Mutations in a minibinder designed against ZC3H12B

The target was the RNase NYN domain of the probable human ribonuclease ZC3H12B.

Target sequence: LRPVVIDGSNVAMSHGNKEEFSCRGIQLAVDWFLDKGHKDITVFVPAWRKEQSRPDAPITDQDILRKLEKEKILVFTPSRRVQGRRVVCYDDRFIVKLAFDSDGIIVSNDNYRDLQVEKPEWKKFIEERLLMYSFVNDKFMPPDDPLGRHGPSLEN

Starting binder sequence: SEEVYRLKNRADDAALRLDRAAMIEVADKLVELMESSPDQLTGEEIREIFRTLERLFELIDELARAQ

Computed backbone of the complex, before any changes:
């Protein structure tokens, strides 16, 4: 099975109907891949999502982030001004780079168009390895063809 | 890379000693490595750097609150 790289913000916002960052959506996606026997699952989430929920950036089930990090599934990306002097912003580049370098798949409904223009070798990779999905309430629904007719093959 | 391996070892040692200044120094070097040489790092190495950085930053903040 190919490594799975999940765009945590994309999945969490999708489950939260683009109104809140729903960490439950991340757990549902992770569980779907675990139930299929995947062993190499990485979720990227910006570290600032550990901050307290605000009306302009609502987040639910936030404890799931720490749980998944302890399981070595979720990796926080550095936020601006972590440790005062470091300005490292969340960047979609690392999602695509890990998937590309590990010959994996990307779980996201974002096409990463700017990255495709910047790095042409990523264009073909993204076109072939992006796994789009939908949620129906709490059901994570990637393409339903395990042979890859409507999305990337999960088998290597 | 050999430099990622060395910095990870320095981070682990500084964390075991709870040496806040050493942890800050290693964290700064890790961020500098990512910013100056991103094409020389694999995605897997960057993932490990992110794990190390988050661990260091949490310990640094914990030690600051204990003072």
């Amino acid at each position: 099975l190919r490594p799975v790289v999940i765009d945590g913000s994309n999945v969490a916002m999708s489950h939260g109907n683009k109104e809140e960052f729903s960490c439950r959506g991340i757990q549902l996606a992770v569980d779907w891949f675990l139930d299929k026997g995947h062993k190499d699952i990485t979720v990227f989430v910006p570290a600032w999502r550990k901050e307290q929920s605000r009306p302009d950036a609502p987040i639910t089930d936030q404890d799931i982030l720490r749980k998944l990090e302890k399981e070595k599934i979720l990796v926080f990306t550095p936020s601006r001004r972590v440790q005062g002097r470091r300005v490292v912003c969340y960047d979609d580049r690392f999602i695509v780079k890990l998937a590309f370098d590990s010959d994996g798949i990307i779980v996201s409904n974002d096409n990463y168009r700017d990255l495709q223009v910047e790095k042409p070798e990523w264009k073909k990779f993204i076109e072939e390895r992006l796994l789009m999905y939908s949620f129906v309430n709490d059901k994570f629904m990637p393409p339903d063809d395990p042979l890859g007719r409507h999305g990337p093959s999960l088998e290597n | 890379s050999e430099e990622v391996y060395r910095l990870k070892n320095r981070a682990d040692d500084a964390a075991l000693r709870l040496d806040r200044a050493a942890m800050i120094e290693v964290a700064d070097k890790l961020v500098e490595l990512m910013e100056s040489s991103p094409d020389q790092l694999t995605g897997e190495e960057i993932r490990e750097i992110f794990r190390t950085l988050e661990r260091l930053f949490e310990l640094i903040d914990e030690l600051a609150r204990a003072q």

All structures and outcomes described here were predicted computationally, and none was measured in an experiment.

Step 1 introduced Arg47Phe and Arg51Phe into helix 3 of the starting binder, the initial reference. Arg47 had formed a salt bridge with target Asp40, hydrogen-bonded to Thr42 and rested against Val75 and Leu98; Arg51 had touched target Val75 and hydrogen-bonded to the Lys72 backbone. The variant scored far below the reference and could not be placed reliably. Lost polar bonds were a plausible cause, though neither mutation was isolated.

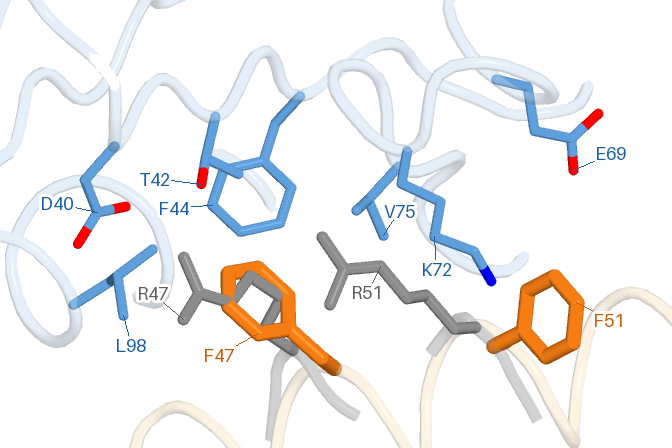
Arg47Phe and Arg51Phe near target Asp40, Thr42 and Lys72, with old side chains gray, new ones orange and target residues blue. Only one of the repeated predictions is pictured each time, with dashes for its possible hydrogen bonds; the text goes by what most predictions agree on, which may be fewer bonds.

Step 2 combined Asp28Glu and Glu35Leu, at helix 2 positions with little or no target contact, with Arg47Leu at the bridge to target Asp40. It scored far below the reference. The binder shifted, with Glu28 reaching target Arg80 and Leu35 meeting target Cys89 and Tyr90. Leu47 retained hydrophobic contacts but lost arginine's polar bonds, which probably outweighed these gains.

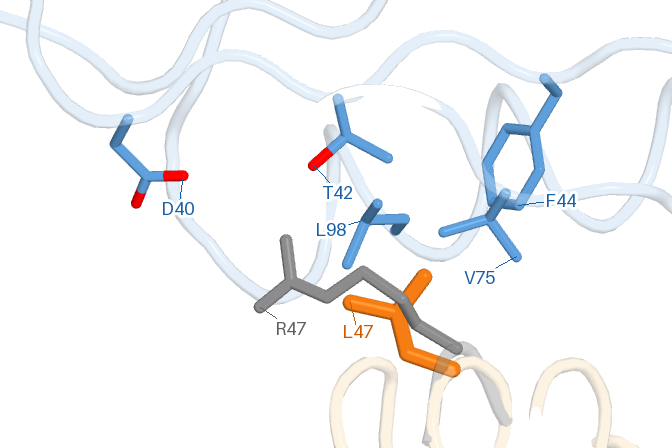
Arg47Leu beside target Asp40, Thr42, Val75 and Leu98.

Step 3 tested Asp28Phe alone, replacing an aspartate that had no consistent partner. The design scored slightly above the reference and replaced it. The ring lay against target Val82, Arg85 and Val87, suggesting a modest benefit from covering this partly hydrophobic patch.

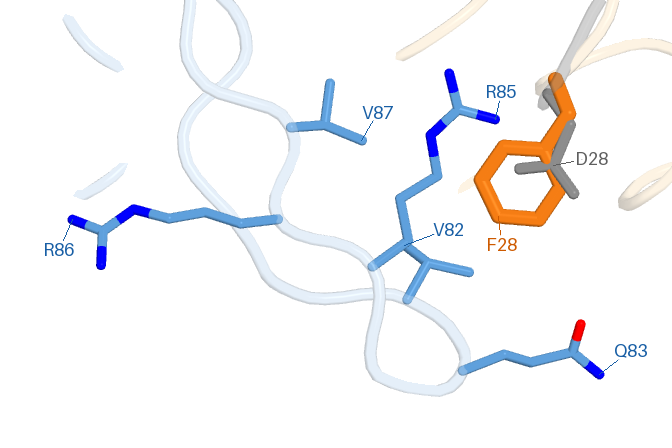
Asp28Phe beside target Val82, Arg85 and Val87.

Step 4 paired Arg47Asn with Glu58Leu in helix 3, where Arg47 had bridged to target Asp40 and Glu58 to target Lys50 and Arg66. The pair scored far below the reference, with no dependable binding geometry. Neither neutral replacement could form those salt bridges, a likely reason for the drop.

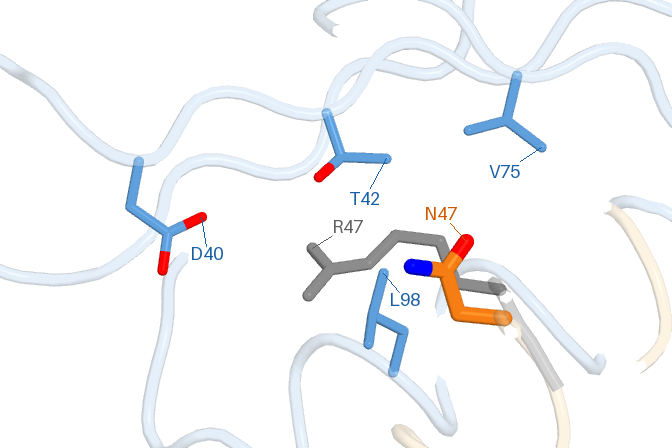
Arg47Asn near target Asp40 and Thr42.

Step 5 comprised Thr42Tyr in the loop before helix 3, and Ile46Met and Leu53Val within that helix. Ile46 had contacted target Phe94 and Lys97, while the other two only grazed the surface. This variant scored below the reference. Met46 additionally reached target Leu98 and Val53 met target Pro78, but Tyr42 found no stable partner. The lost backbone hydrogen bond from binder Gly43 to target Asp101 may have offset the added packing.

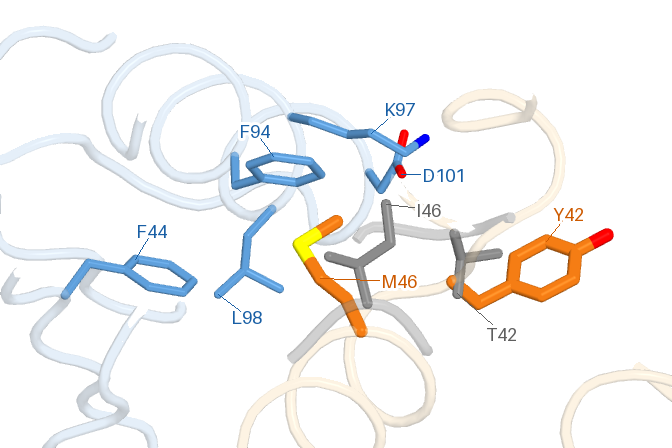
Ile46Met and Thr42Tyr near target Phe94, Lys97, Leu98 and Asp101.

In step 6, Phe28Glu replaced the ring on target Val82, Arg85 and Val87, and Gly43Ala altered the residue bonded to target Asp101. The result scored far below the reference. Glu28 made no lasting contact, Ala43 touched target Leu98, and the binder moved, losing backbone hydrogen bonds to target Lys97 and Asp101. Crowding by the new methyl group, loss of the ring, or both could have been responsible.

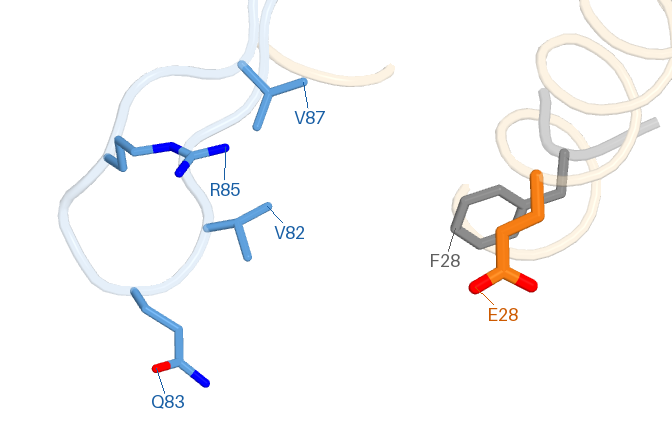
Phe28Glu beside target Val82, Arg85 and Val87.

Step 7 made Phe28Arg, Phe50Leu and Glu54Asp. Phe28 had covered the target's Val82 patch. In helix 3, Phe50 had sat among target Phe44, Val75, Thr77, Pro78, Cys89 and Phe94, and Glu54 had bridged to target Lys50 and Arg80. The combination scored far below the reference. Arg28 only brushed target Arg85, Leu50 lost target Thr77 and Cys89, and Asp54 lost target Arg80 while lying near Glu69. Reduced packing and like-charge repulsion may both have contributed.

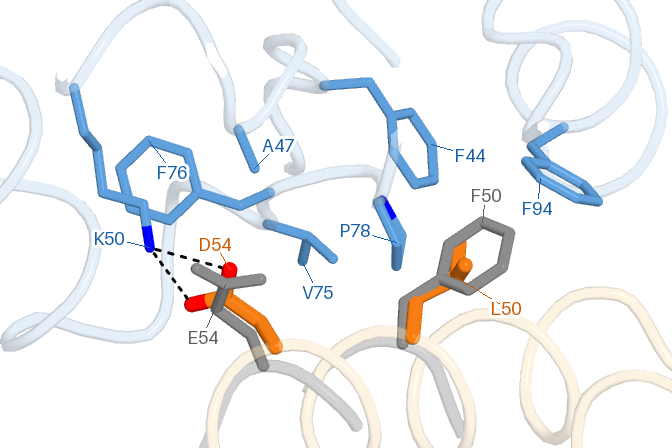
Phe50Leu and Glu54Asp among target Phe44, Lys50, Val75, Phe76 and Phe94.

Step 8 introduced Ile24Tyr, Thr42Gln and Ile46Tyr. Ile24, in helix 2, had touched target Gln83, Thr42 had skimmed target Lys97 and Asp101, and Ile46 had met target Phe94 and Lys97. The design scored below the reference. Tyr24 added target Val82 and the other two kept their partners, while binder Phe57 lost target Val87. These small changes did not clearly explain the decline.

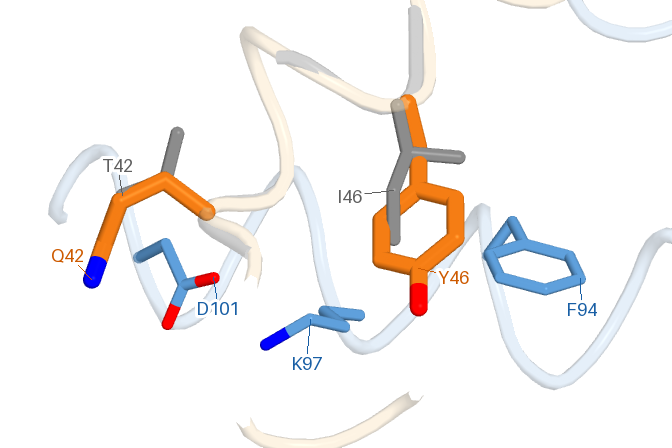
Ile46Tyr and Thr42Gln near target Phe94, Lys97 and Asp101.

Step 9 was Arg51Trp, at the residue contacting target Val75 and the Lys72 backbone. It scored about level with the reference and was not retained. Tryptophan leaned on both residues and hydrogen-bonded to the target Leu74 backbone, apparently balancing polar contacts lost here and elsewhere.

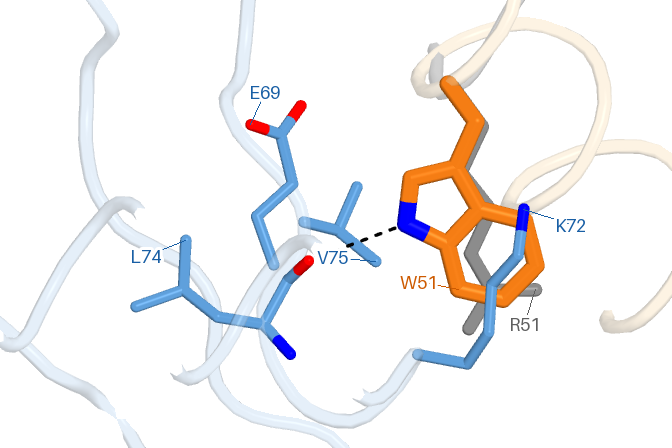
Arg51Trp beside target Lys72, Leu74 and Val75.

Step 10 joined Ile46Val, at the contact with target Phe94 and Lys97, to Glu54Gln, at the bridges to target Lys50 and Arg80. Scoring slightly above the reference, the pair was carried forward. Val46 kept only target Phe94, and Gln54 stayed against target Phe76 without the salt bridges. The contacts offered no evident reason for the gain.

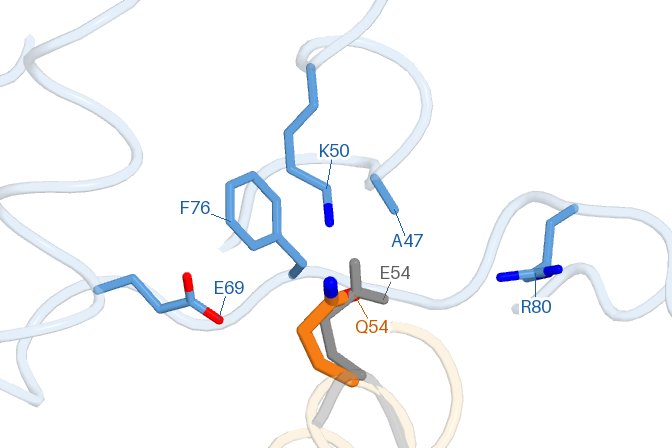
Glu54Gln near target Lys50, Glu69, Phe76 and Arg80.

Step 11 applied Glu44Phe and Glu58Asp in helix 3. Glu44 had touched target Leu98, and Glu58 had paired with target Lys50 and Arg66. The variant scored slightly above the reference and took its place. Binder Phe44 spread across target Leu98, Asp101 and Ser102, while Asp58 preserved the bridges. Broader packing and removal of an acid near target Asp101 may have helped, but the mutations were not tested separately.

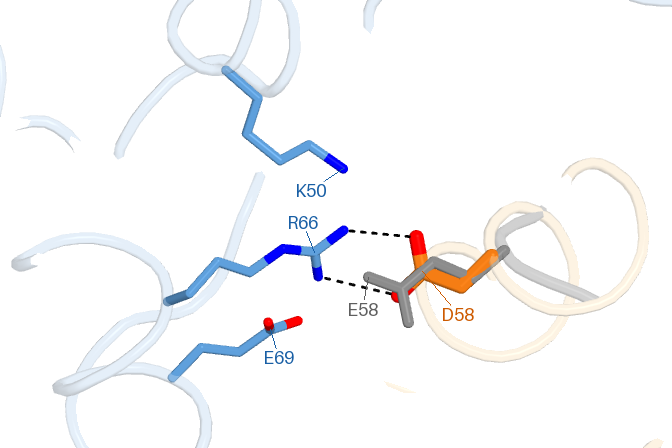
Glu58Asp beside target Lys50, Arg66 and Glu69.

Step 12 restored starting residues through Phe28Asp, Gln54Glu and Asp58Glu. In the reference, Phe28 touched target Val82 and Arg85, Gln54 hydrogen-bonded to target Lys50, and Asp58 bridged to target Lys50 and Arg66. The design scored about the same, and the reference stood. Asp28 disengaged, Glu54 bridged to target Lys50, and Glu58 kept only its bridge to target Arg66. New packing by binder Met34 and Val46 may have compensated for the missing ring.

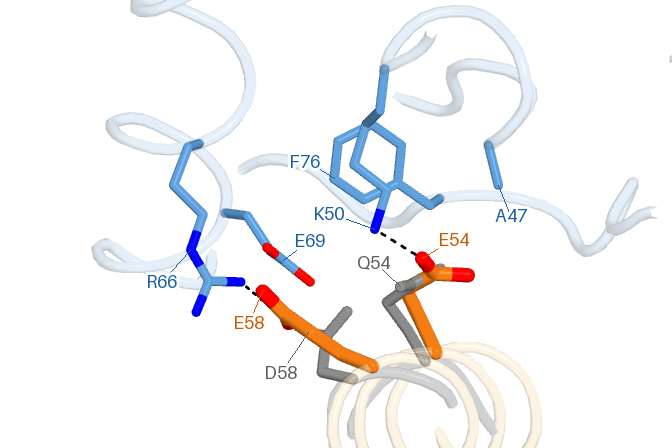
Gln54Glu and Asp58Glu near target Lys50, Arg66, Glu69 and Phe76.

Step 13 tested Arg47Tyr alone, at the residue bonded to target Asp40 and Thr42. It scored far below the reference. Tyrosine touched target Thr42 and Val75 and hydrogen-bonded to the Lys72 backbone, but the salt bridge was gone and binder Phe44 lost contacts. This single mutation gave the clearest indication that the site favored arginine's charge and reach.

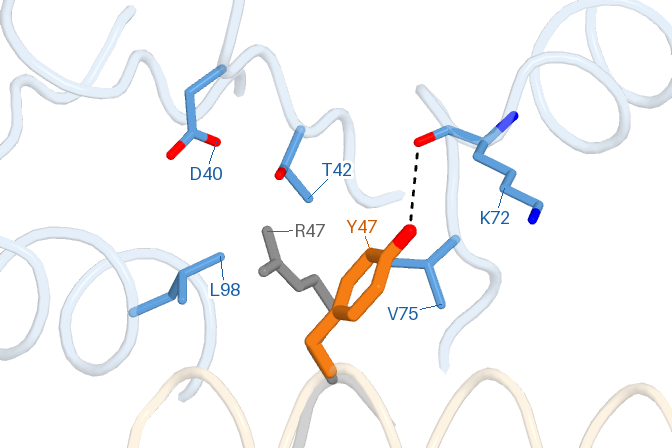
Arg47Tyr among target Asp40, Thr42, Lys72 and Val75.

Step 14 isolated Phe50Leu, in the hydrophobic patch around target Phe44, Val75 and Phe94. The variant scored on a par with the reference and was not adopted. Leucine kept every partner except target Cys89, so a smaller hydrophobic residue appeared sufficient. The drop in step 7 therefore probably involved the accompanying mutations, although the background differed.

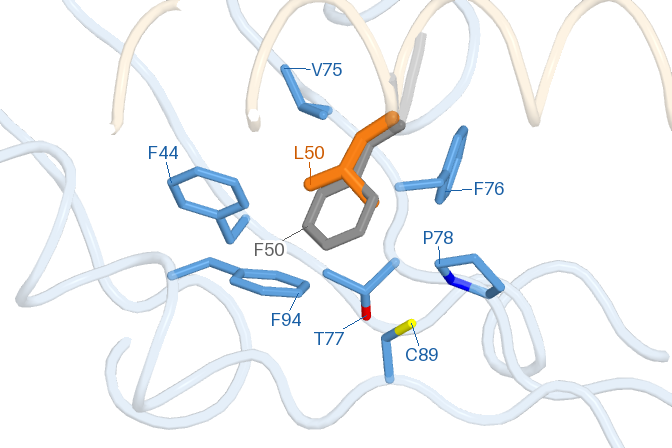
Phe50Leu among target Phe44, Val75, Pro78, Cys89 and Phe94.

Step 15 combined Phe28Lys, Asp39Glu and Phe50Glu. The phenylalanines had covered the target's Val82 and Phe94 patches, respectively, and loop residue Asp39 had bridged to target Lys119. The design scored far below the reference, and its position on the target was uncertain. A charge in the hydrophobic patch at binder position 50 was a likely cause, though the other mutations could have contributed.

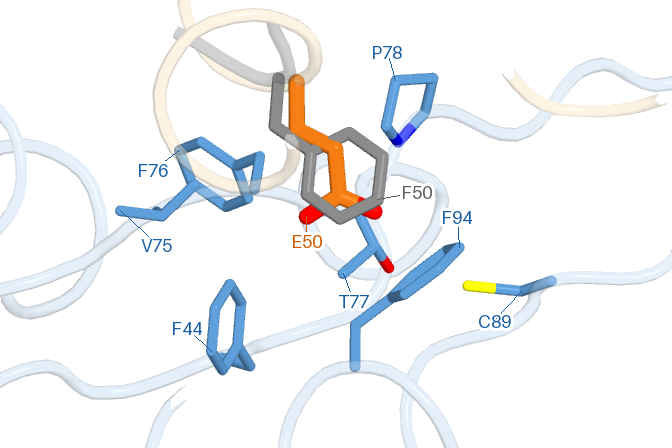
Phe50Glu near target Phe44, Val75, Pro78 and Phe94.

Step 16 made Arg51Val and Phe57Glu in helix 3. Arg51 had engaged target Lys72 and Val75, and Phe57 had rested on target Arg80 and Val82. Together they scored below the reference. Val51 kept only target Val75, Glu57 turned to target Lys50, and binder Phe28 left its patch. The new salt bridge seemingly did not repay the lost packing and hydrogen bond.

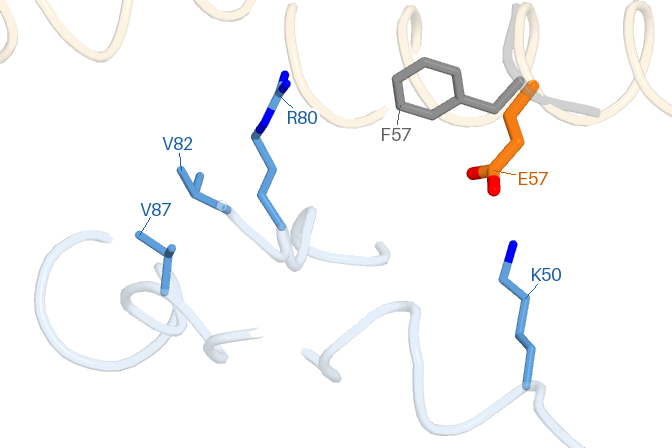
Phe57Glu near target Lys50, Arg80 and Val82.

Step 17 introduced Glu32Asp and Met34Val in helix 2, with Thr42Ser in the loop. The old contacts were marginal: Glu32 with target Arg85, Met34 with target Cys89, and Thr42 with target Lys97 and Asp101. The variant scored above the reference and was kept. Asp32 formed a salt bridge with target Arg85, Val34 met target Phe94, and the backbone of binder Pro38 hydrogen-bonded to target Lys97, while Ser42 remained peripheral. Closer engagement of helix 2 and the loop plausibly explained the joint gain.

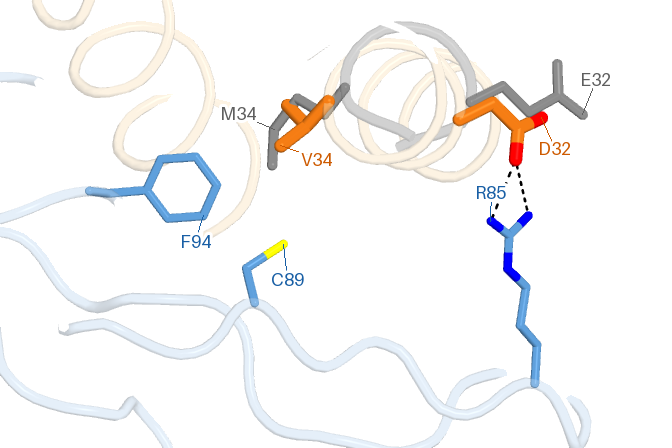
Met34Val and Glu32Asp near target Arg85, Cys89 and Phe94.

This design was the best overall and scored far above the starting binder. It carried Asp28Phe, Glu32Asp, Met34Val, Thr42Ser, Glu44Phe, Ile46Val, Glu54Gln and Glu58Asp.

Final binder sequence: SEEVYRLKNRADDAALRLDRAAMIEVAFKLVDLVESSPDQLSGFEVREIFRTLQRLFDLIDELARAQ

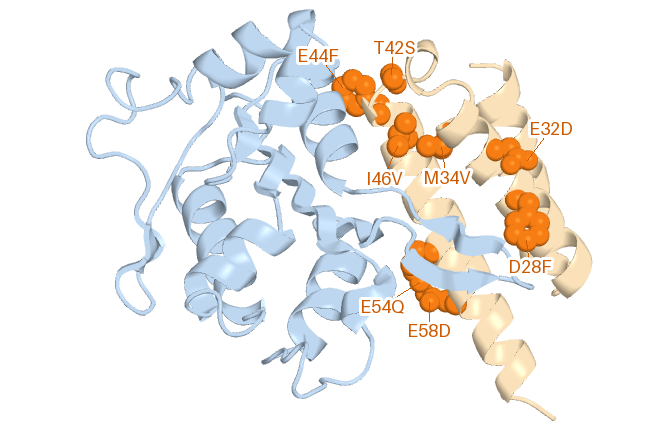
The final complex, with the target pale blue, the binder pale orange and side chains that differ from the start as orange spheres.

The predictions favored an interface centered on binder helix 3, with arginine at position 47 facing target Asp40 and Thr42, and phenylalanine or leucine at 50 on the hydrophobic patch. Binder position 51 accepted arginine or tryptophan, both able to pack and donate a hydrogen bond. Position 54 accepted glutamine or glutamate, and 58 either acid near target Lys50 and Arg66. Phenylalanine at binder position 28 added a slight benefit. Evidence from combined mutations also supported binder Asp32, Val34, Gly43, Phe44 and Phe57, and compact residues at 42 and 46. The predictions argued most strongly against replacing Arg47 and, less directly, against acids at 50 or 57, positive charge at 28 near target Arg85, and added bulk at 42, 43 or 46.